Editing a minibinder against a carboxymuconolactone decarboxylase-like protein

A tyrosine in a proline-rich tail is the landmark of this site on the target, a carboxymuconolactone decarboxylase-like domain-containing protein from Burkholderiales. A 90-residue minibinder meets that tail and the neighbouring helices with its own second and third helices. All structures and outcomes here come from computed models of the interface, and none is measured.

Target sequence: MSPRLNYHALAPKSAKALTQLAFTAGATLDKRLKELVNLRVSQINGCAFCIDMHWAELLRMGLEPRQVNALAGWREAHRFFDPKDRAALNWAEAVNAIPHRVPGDADFEELKRHFSEAEIAELTFCVGAIRVWNVLNASFHTPVPETPYVVG

Starting binder: GDREDFRRILRALRRVRRYLRAYEDGDLDFDEAFDLLYDLKAFGFYQEVYRDDVSPRNRRAARVLLRAINFFFRDPDDDFDDSYDEIDRV

Structure prediction before any mutation:
Amino acid sequence: MSPRLNYHALAPKSAKALTQLAFTAGATLDKRLKELVNLRVSQINGCAFCIDMHWAELLRMGLEPRQVNALAGWREAHRFFDPKDRAALNWAEAVNAIPHRVPGDADFEELKRHFSEAEIAELTFCVGAIRVWNVLNASFHTPVPETPYVVG
Amino acid sequence: GDREDFRRILRALRRVRRYLRAYEDGDLDFDEAFDLLYDLKAFGFYQEVYRDDVSPRNRRAARVLLRAINFFFRDPDDDFDDSYDEIDRV
């Protein structure tokens, strides 16, 4: 299946800037948690390329396949996602739901029990960055490759 | 064809090795190295993701290219010895 547009080639400056943001955002956060957020947001937004890539990265990092498979049901999966994970995932889903709703005060207060204000800002940038990738790859039909795209 | 694509990937790998070394040596700062390596990442991304007719040899080489570049993006303060070894084995 051919993509609609190769945005890396057609808009290289914008793609470079997004790439730099994606690696900078959340660099001080737990890498496992950042990847869980990337995968969950990608699942909600239906970006198959992004789902495949972040799923593979979590497995490469050593997460149990059962844990990664349960991510969409994280609200019920207490065995796999501790209170800190759950606060971050809840925040990510709420942020990703803009413009339909905005994160509530209770969501923010729970997040503050687990994260510094600097970390919350970084986490929120991570959600924004993955959302932009989801927009581009889903809109332009970036193919899911034969083997998962290498993150590193 | 396939041989020409392989030669292009090998040239890109040699450039990655050179840019990583220049960054380690302080001859390039992070932003300079990022820009140079991003252009090579775009080439590797095209080979790995957009093409469906890549030989196993060329796919493996393109994956080495992407791994080295993405390692720099993720861990620029780490040493690149494993990246150099992978590149040299291609």

Each variant is built on the reference, the best design so far, and compared with it. Edited residues are always the binder's, and edits carry forward only where stated.

Variant 1. Predicted affinity after Asp39 to Glu stands about level with that of the reference. The aspartate, on helix 2, forms a salt bridge with target Lys16, while the longer glutamate finds no lasting partner. That bridge appears dispensable.

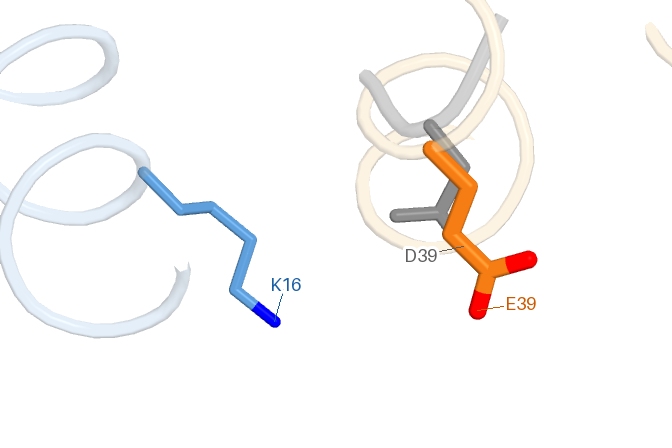
Asp39 to Glu beside target Lys16, with the old side chain gray, the new one orange and the target blue. Each close-up shows one of several predicted models, with close polar atoms joined by dashes; some don't hold up in repeat predictions, and the text doesn't count them.

Variant 2. Phe34 to Val is annotated as affinity-reducing in the prediction. The ring on helix 2 rests against target Thr19 and Gln20, and with valine the binder cannot be placed reliably. A short, branched side chain probably fails to reach that surface.

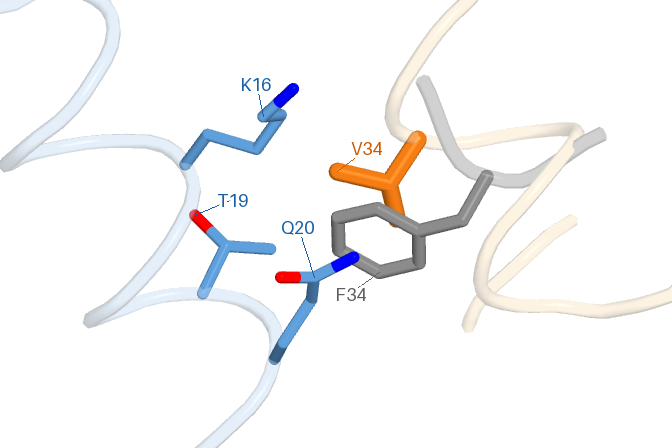
Phe34 to Val, with target Lys16, Thr19 and Gln20.

Variant 3. With Tyr38 to Leu and Tyr50 to Thr, the binder is expected to bind less tightly. On helix 2, Tyr38 hydrogen-bonds to target His8 and covers Ala15, Lys16 and Thr19, while Tyr50 lies against target Pro3, Asn6 and Pro143. The new pose is uncertain, and the cost of losing each ring cannot be separated.

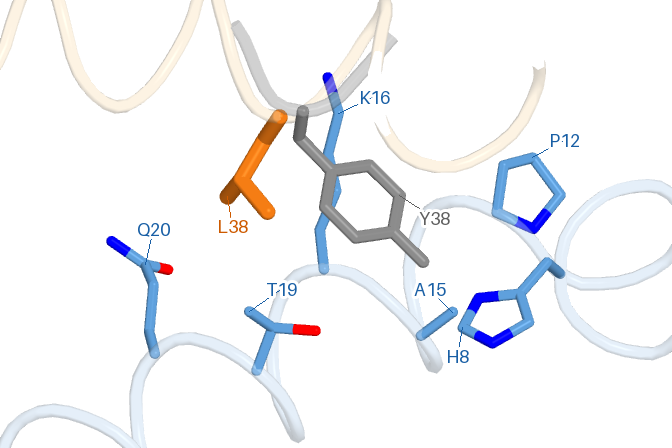
Tyr38 to Leu, with target His8, Ala15, Lys16 and Thr19.

Variant 4. The model says Tyr38 to Asn with Val49 to Met leaves the interface about as strong. Asparagine keeps only the contact with target Lys16. Methionine, also on helix 2, retains valine's packing against target Phe49, Pro143 and Tyr149 and adds Pro145. Either binder Tyr38 is replaceable or the added packing offsets its loss.

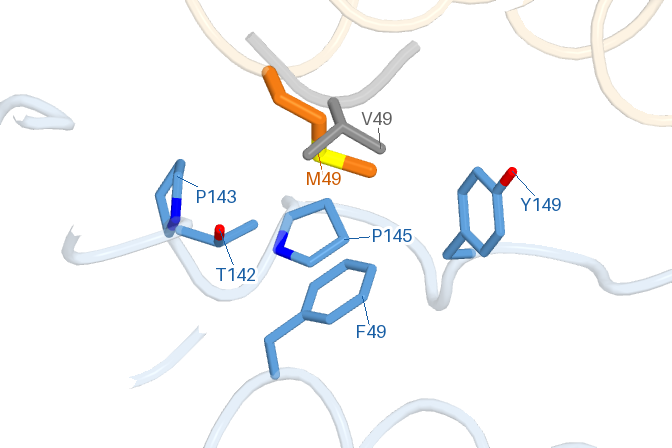
Val49 to Met, with target Phe49, Pro143, Pro145 and Tyr149.

Variant 5. The Phe45 to Met form is predicted to grip the target about as tightly. Both side chains reach from helix 2 to target His8, Phe49 and Tyr149, suggesting that nonpolar bulk matters more here than aromaticity.

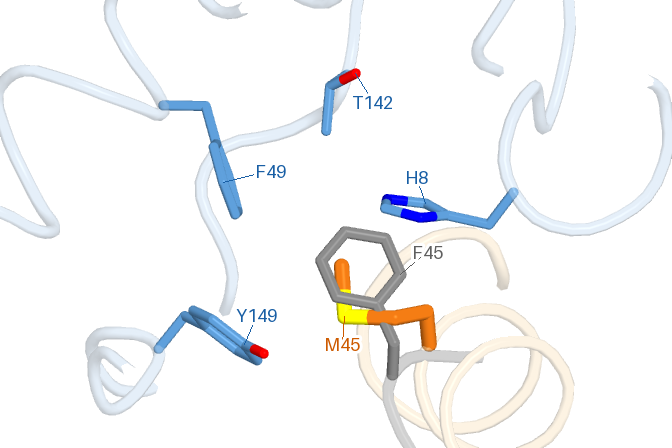
Phe45 to Met, with target His8, Phe49 and Tyr149.

Variant 6. From what the model says, Arg59 to Glu with Leu66 to Ala likely has little effect on binding. On helix 3, a salt bridge to target Glu146 becomes a meeting of like charges, and alanine only grazes target Tyr149, where leucine packed. These contacts may be minor, or shifts elsewhere, such as binder Phe30 meeting target Phe23, may compensate.

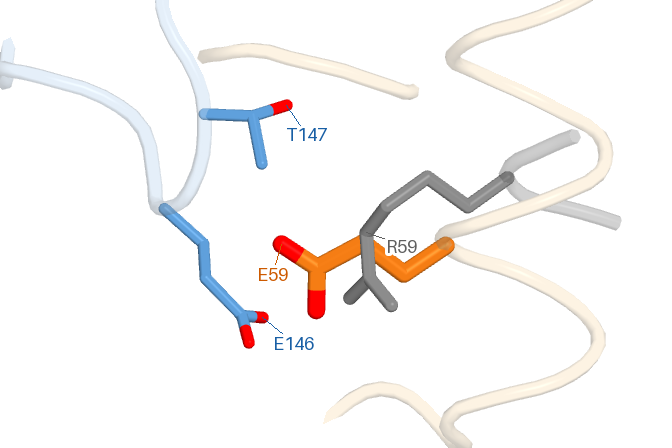
Arg59 to Glu, with target Glu146 and Thr147.

Variant 7. Computed affinity after Asp35 to Gln and Arg59 to Asn falls far below that of the reference. Asp35, on helix 2, only brushes target Lys16, Arg59 pairs with target Glu146, and the variant has no dependable pose. Variant 6 tolerates losing that pair, so the charge of Asp35 may matter, but neither edit is tested alone.

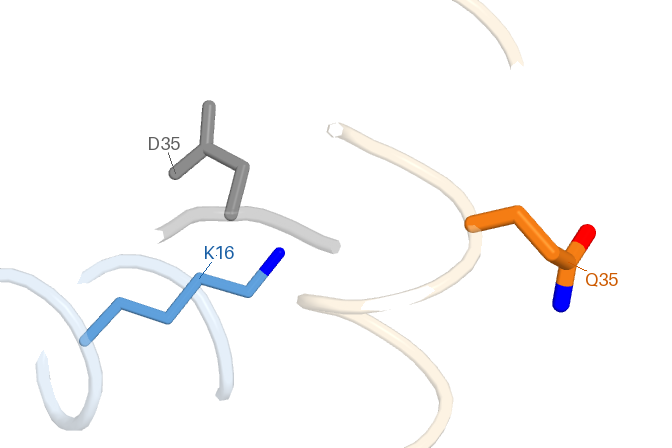
Asp35 to Gln, laid onto the reference pose beside target Lys16.

Variant 8. The predicted annotation for Phe45 to Glu is affinity-reducing. The ring sits among target His8, Phe49 and Tyr149, and with glutamate no convincing complex emerges. Since methionine is tolerated, the likely cost is burying a charge among aromatic rings.

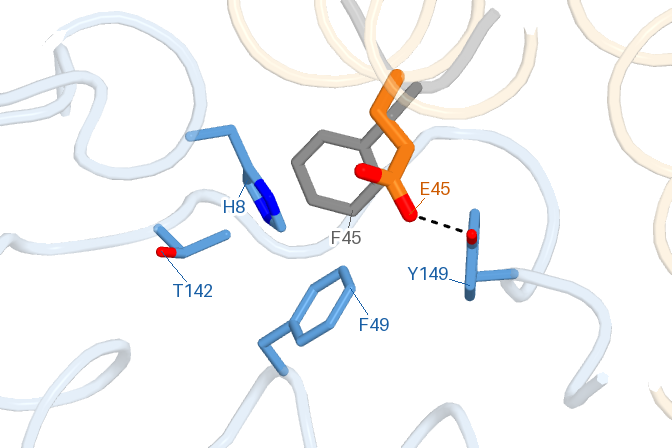
Phe45 to Glu, with target His8, Phe49 and Tyr149.

Variant 9. With Tyr38 to Gln and Phe45 to Leu, the binder is expected to bind about as tightly. Glutamine touches only target Lys16, while leucine keeps target His8 and Tyr149 but loses Phe49. Again, position 38 looks permissive and position 45 seems content with another nonpolar residue.

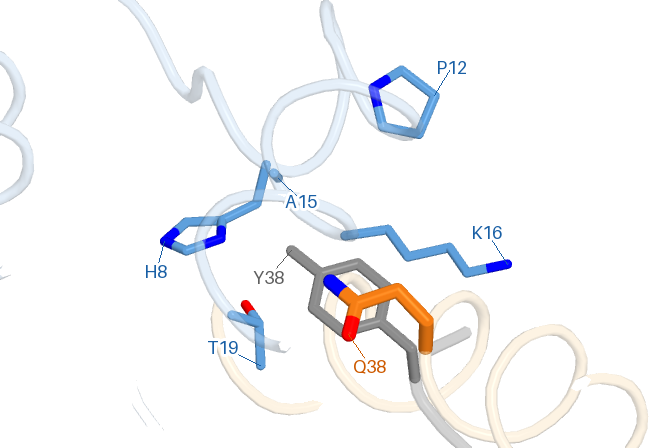
Tyr38 to Gln, with target His8, Ala15, Lys16 and Thr19.

Variant 10. The model says Asp75 to Asn strengthens the interface. This loop residue only skims target Lys31 before and after, so the contacts do not explain why removing its charge helps. The variant becomes the reference.

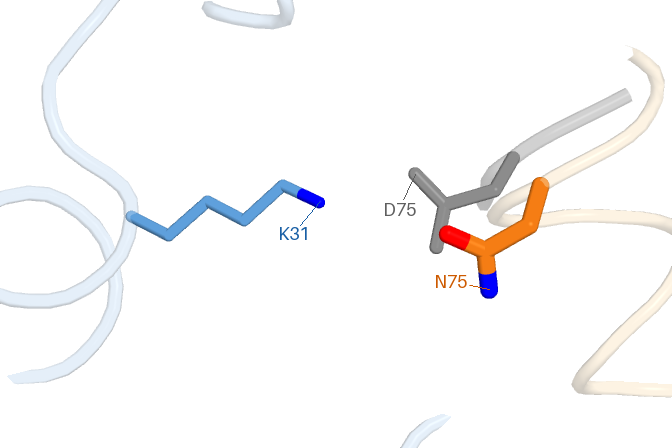
Asp75 to Asn, with target Lys31.

Variant 11. The form with Tyr38 to Asn and Val49 to Glu is predicted to grip the target far less tightly. Its placement is unreliable. Variant 4 tolerates the same asparagine, which points to glutamate: a carboxylate probably suits the nonpolar patch around target Phe49 much less than valine or methionine does.

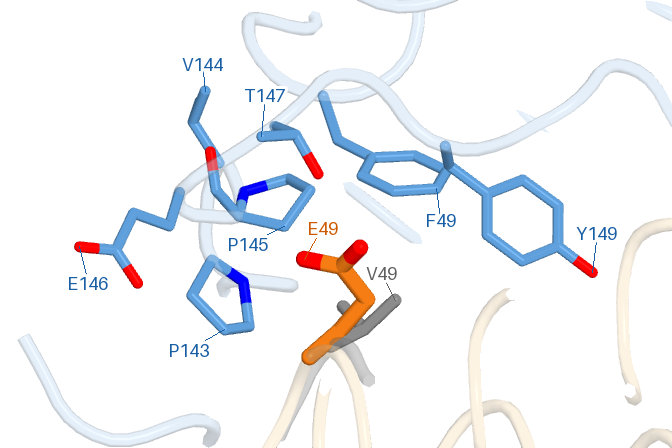
Val49 to Glu, laid onto the reference pose near target Phe49, Pro143, Glu146 and Tyr149.

Variant 12. From what the model says, Gly1 to Ser with Glu48 to Phe likely enhances binding. On helix 2, a hydrogen bond to target Thr147 gives way to packing against Pro145, Pro148 and Tyr149, and aromatic faces pair well with proline rings. Position 1 makes no lasting contact, so Phe48 is the plausible contributor, though it is not isolated. Both edits join the reference.

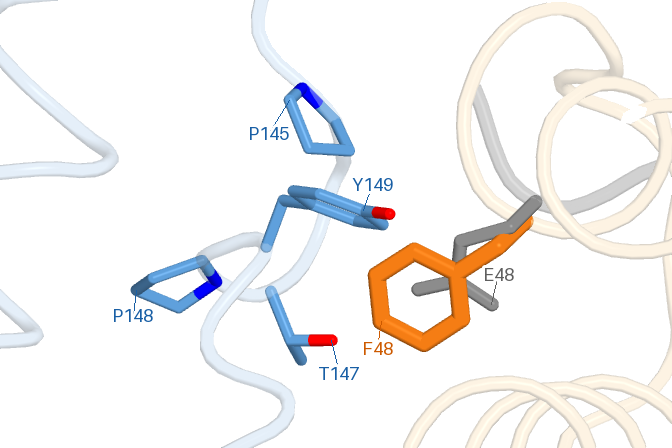
Glu48 to Phe, with target Pro145, Thr147, Pro148 and Tyr149.

Variant 13. Modelled affinity after Tyr38 to Trp and Arg63 to Met stands roughly level with that of the reference. Tryptophan keeps the packing on target Ala15, Lys16 and Thr19 but drops the hydrogen bond to His8. On helix 3, methionine leans on target Val150, whose backbone arginine bonded. Neither hydrogen bond seems essential.

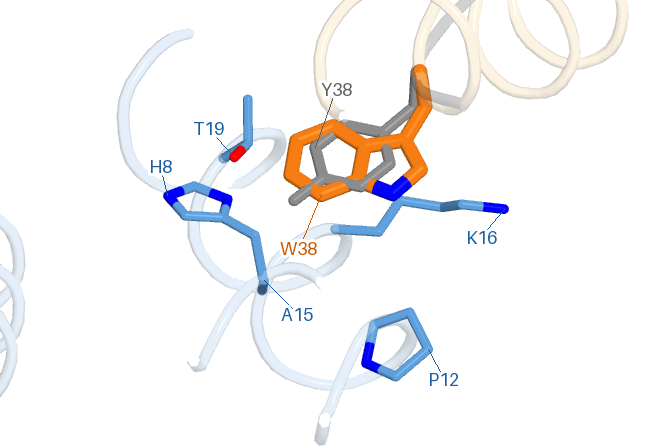
Tyr38 to Trp, with target His8, Ala15, Lys16 and Thr19.

Variant 14. Asp31 to Leu with Tyr50 to Leu is annotated as strongly affinity-reducing in the prediction. Position 31, on helix 2, hardly reaches target Gln20 either way. Leu50 gives up target Pro3 and Asn6 for Thr142 and Pro143. Together with variant 3, this suggests that Tyr50 matters, though both variants carry a second edit.

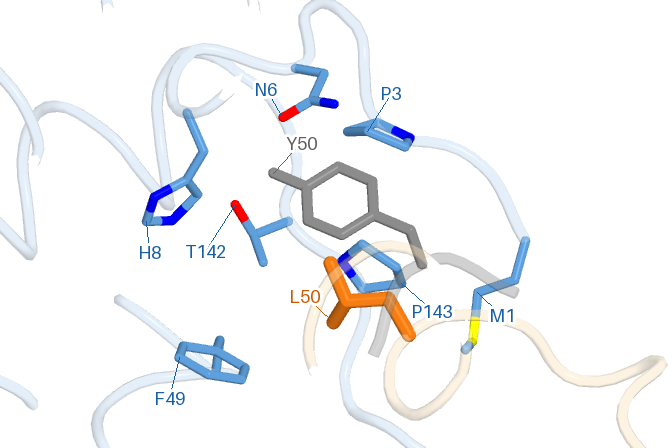
Tyr50 to Leu, with target Pro3, Asn6, Thr142 and Pro143.

Variant 15. With Arg15 to Glu and Tyr46 to Asp, the binder is expected to bind more tightly. Position 15, on helix 1, has no steady partner, and position 46, on helix 2, stays at the fringe of target Asn6. Other contacts shift, with binder Tyr50 meeting target His8, but none clearly explains the gain. Both edits enter the reference.

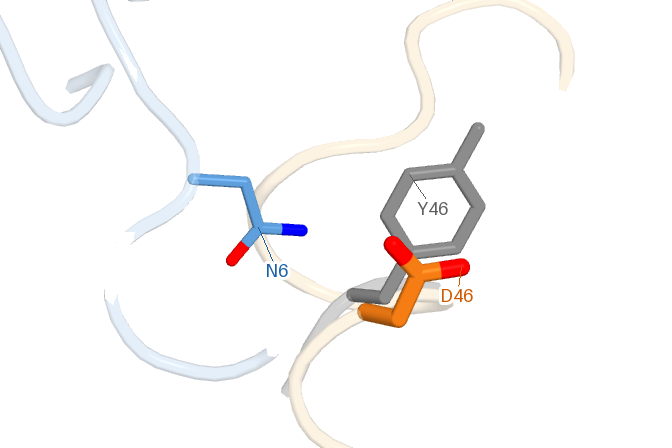
Tyr46 to Asp, with target Asn6.

Variant 16. The model says Phe73 to Lys greatly weakens the interface. Both side chains reach from helix 3 to target Thr19 and Phe23. The partners are unchanged, but a flexible, charged chain is probably a poor substitute for a flat ring against that surface.

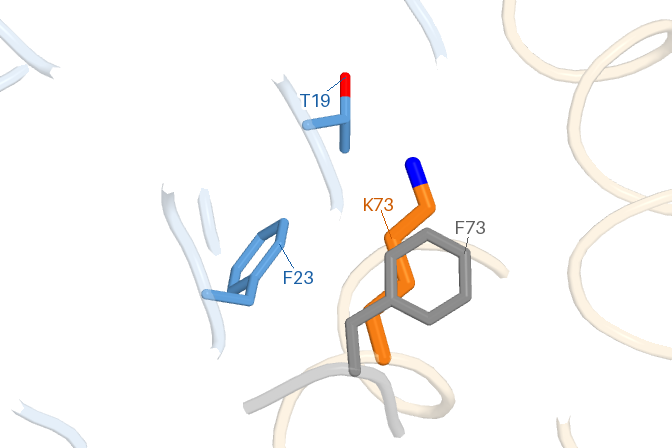
Phe73 to Lys, with target Thr19 and Phe23.

The best design is variant 15, predicted to bind far better than the start, with a confidently modelled interface. It carries Gly1 to Ser, Arg15 to Glu, Tyr46 to Asp, Glu48 to Phe and Asp75 to Asn.

Final binder: SDREDFRRILRALREVRRYLRAYEDGDLDFDEAFDLLYDLKAFGFDQFVYRDDVSPRNRRAARVLLRAINFFFRNPDDDFDDSYDEIDRV

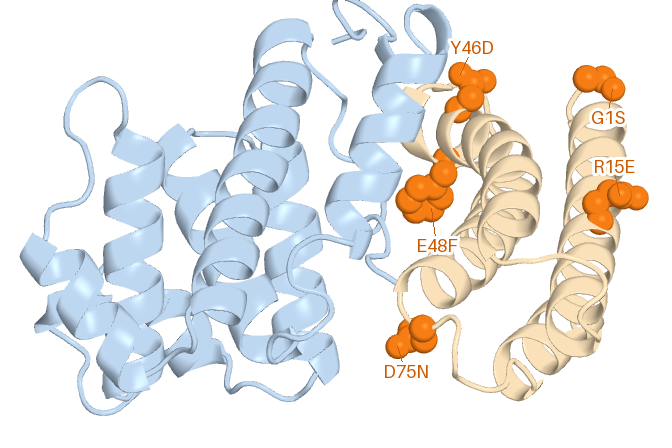
The final complex, with the target pale blue, the binder pale orange and side chains that differ from the start as orange spheres.

The predictions favor a nonpolar centre around target Phe49 and Tyr149: Phe, Met or Leu at binder position 45, Val or Met at 49, and probably Phe at 48 against the tail's prolines. They also favor aromatic rings at binder positions 34 and 73, near target Thr19, and probably Tyr at 50 by the target's N-terminal loop.

At the edges, they favor Asn at binder position 75 and possibly Asp at 35, which in the final model bond to target Lys31 and Lys16 respectively. The acidic pair at 15 and 46 is favored for unclear reasons, while positions 38, 39 and 63 appear more forgiving. The predictions argue against glutamate at 45 or 49, lysine at 73, and smaller side chains at 34 or 50.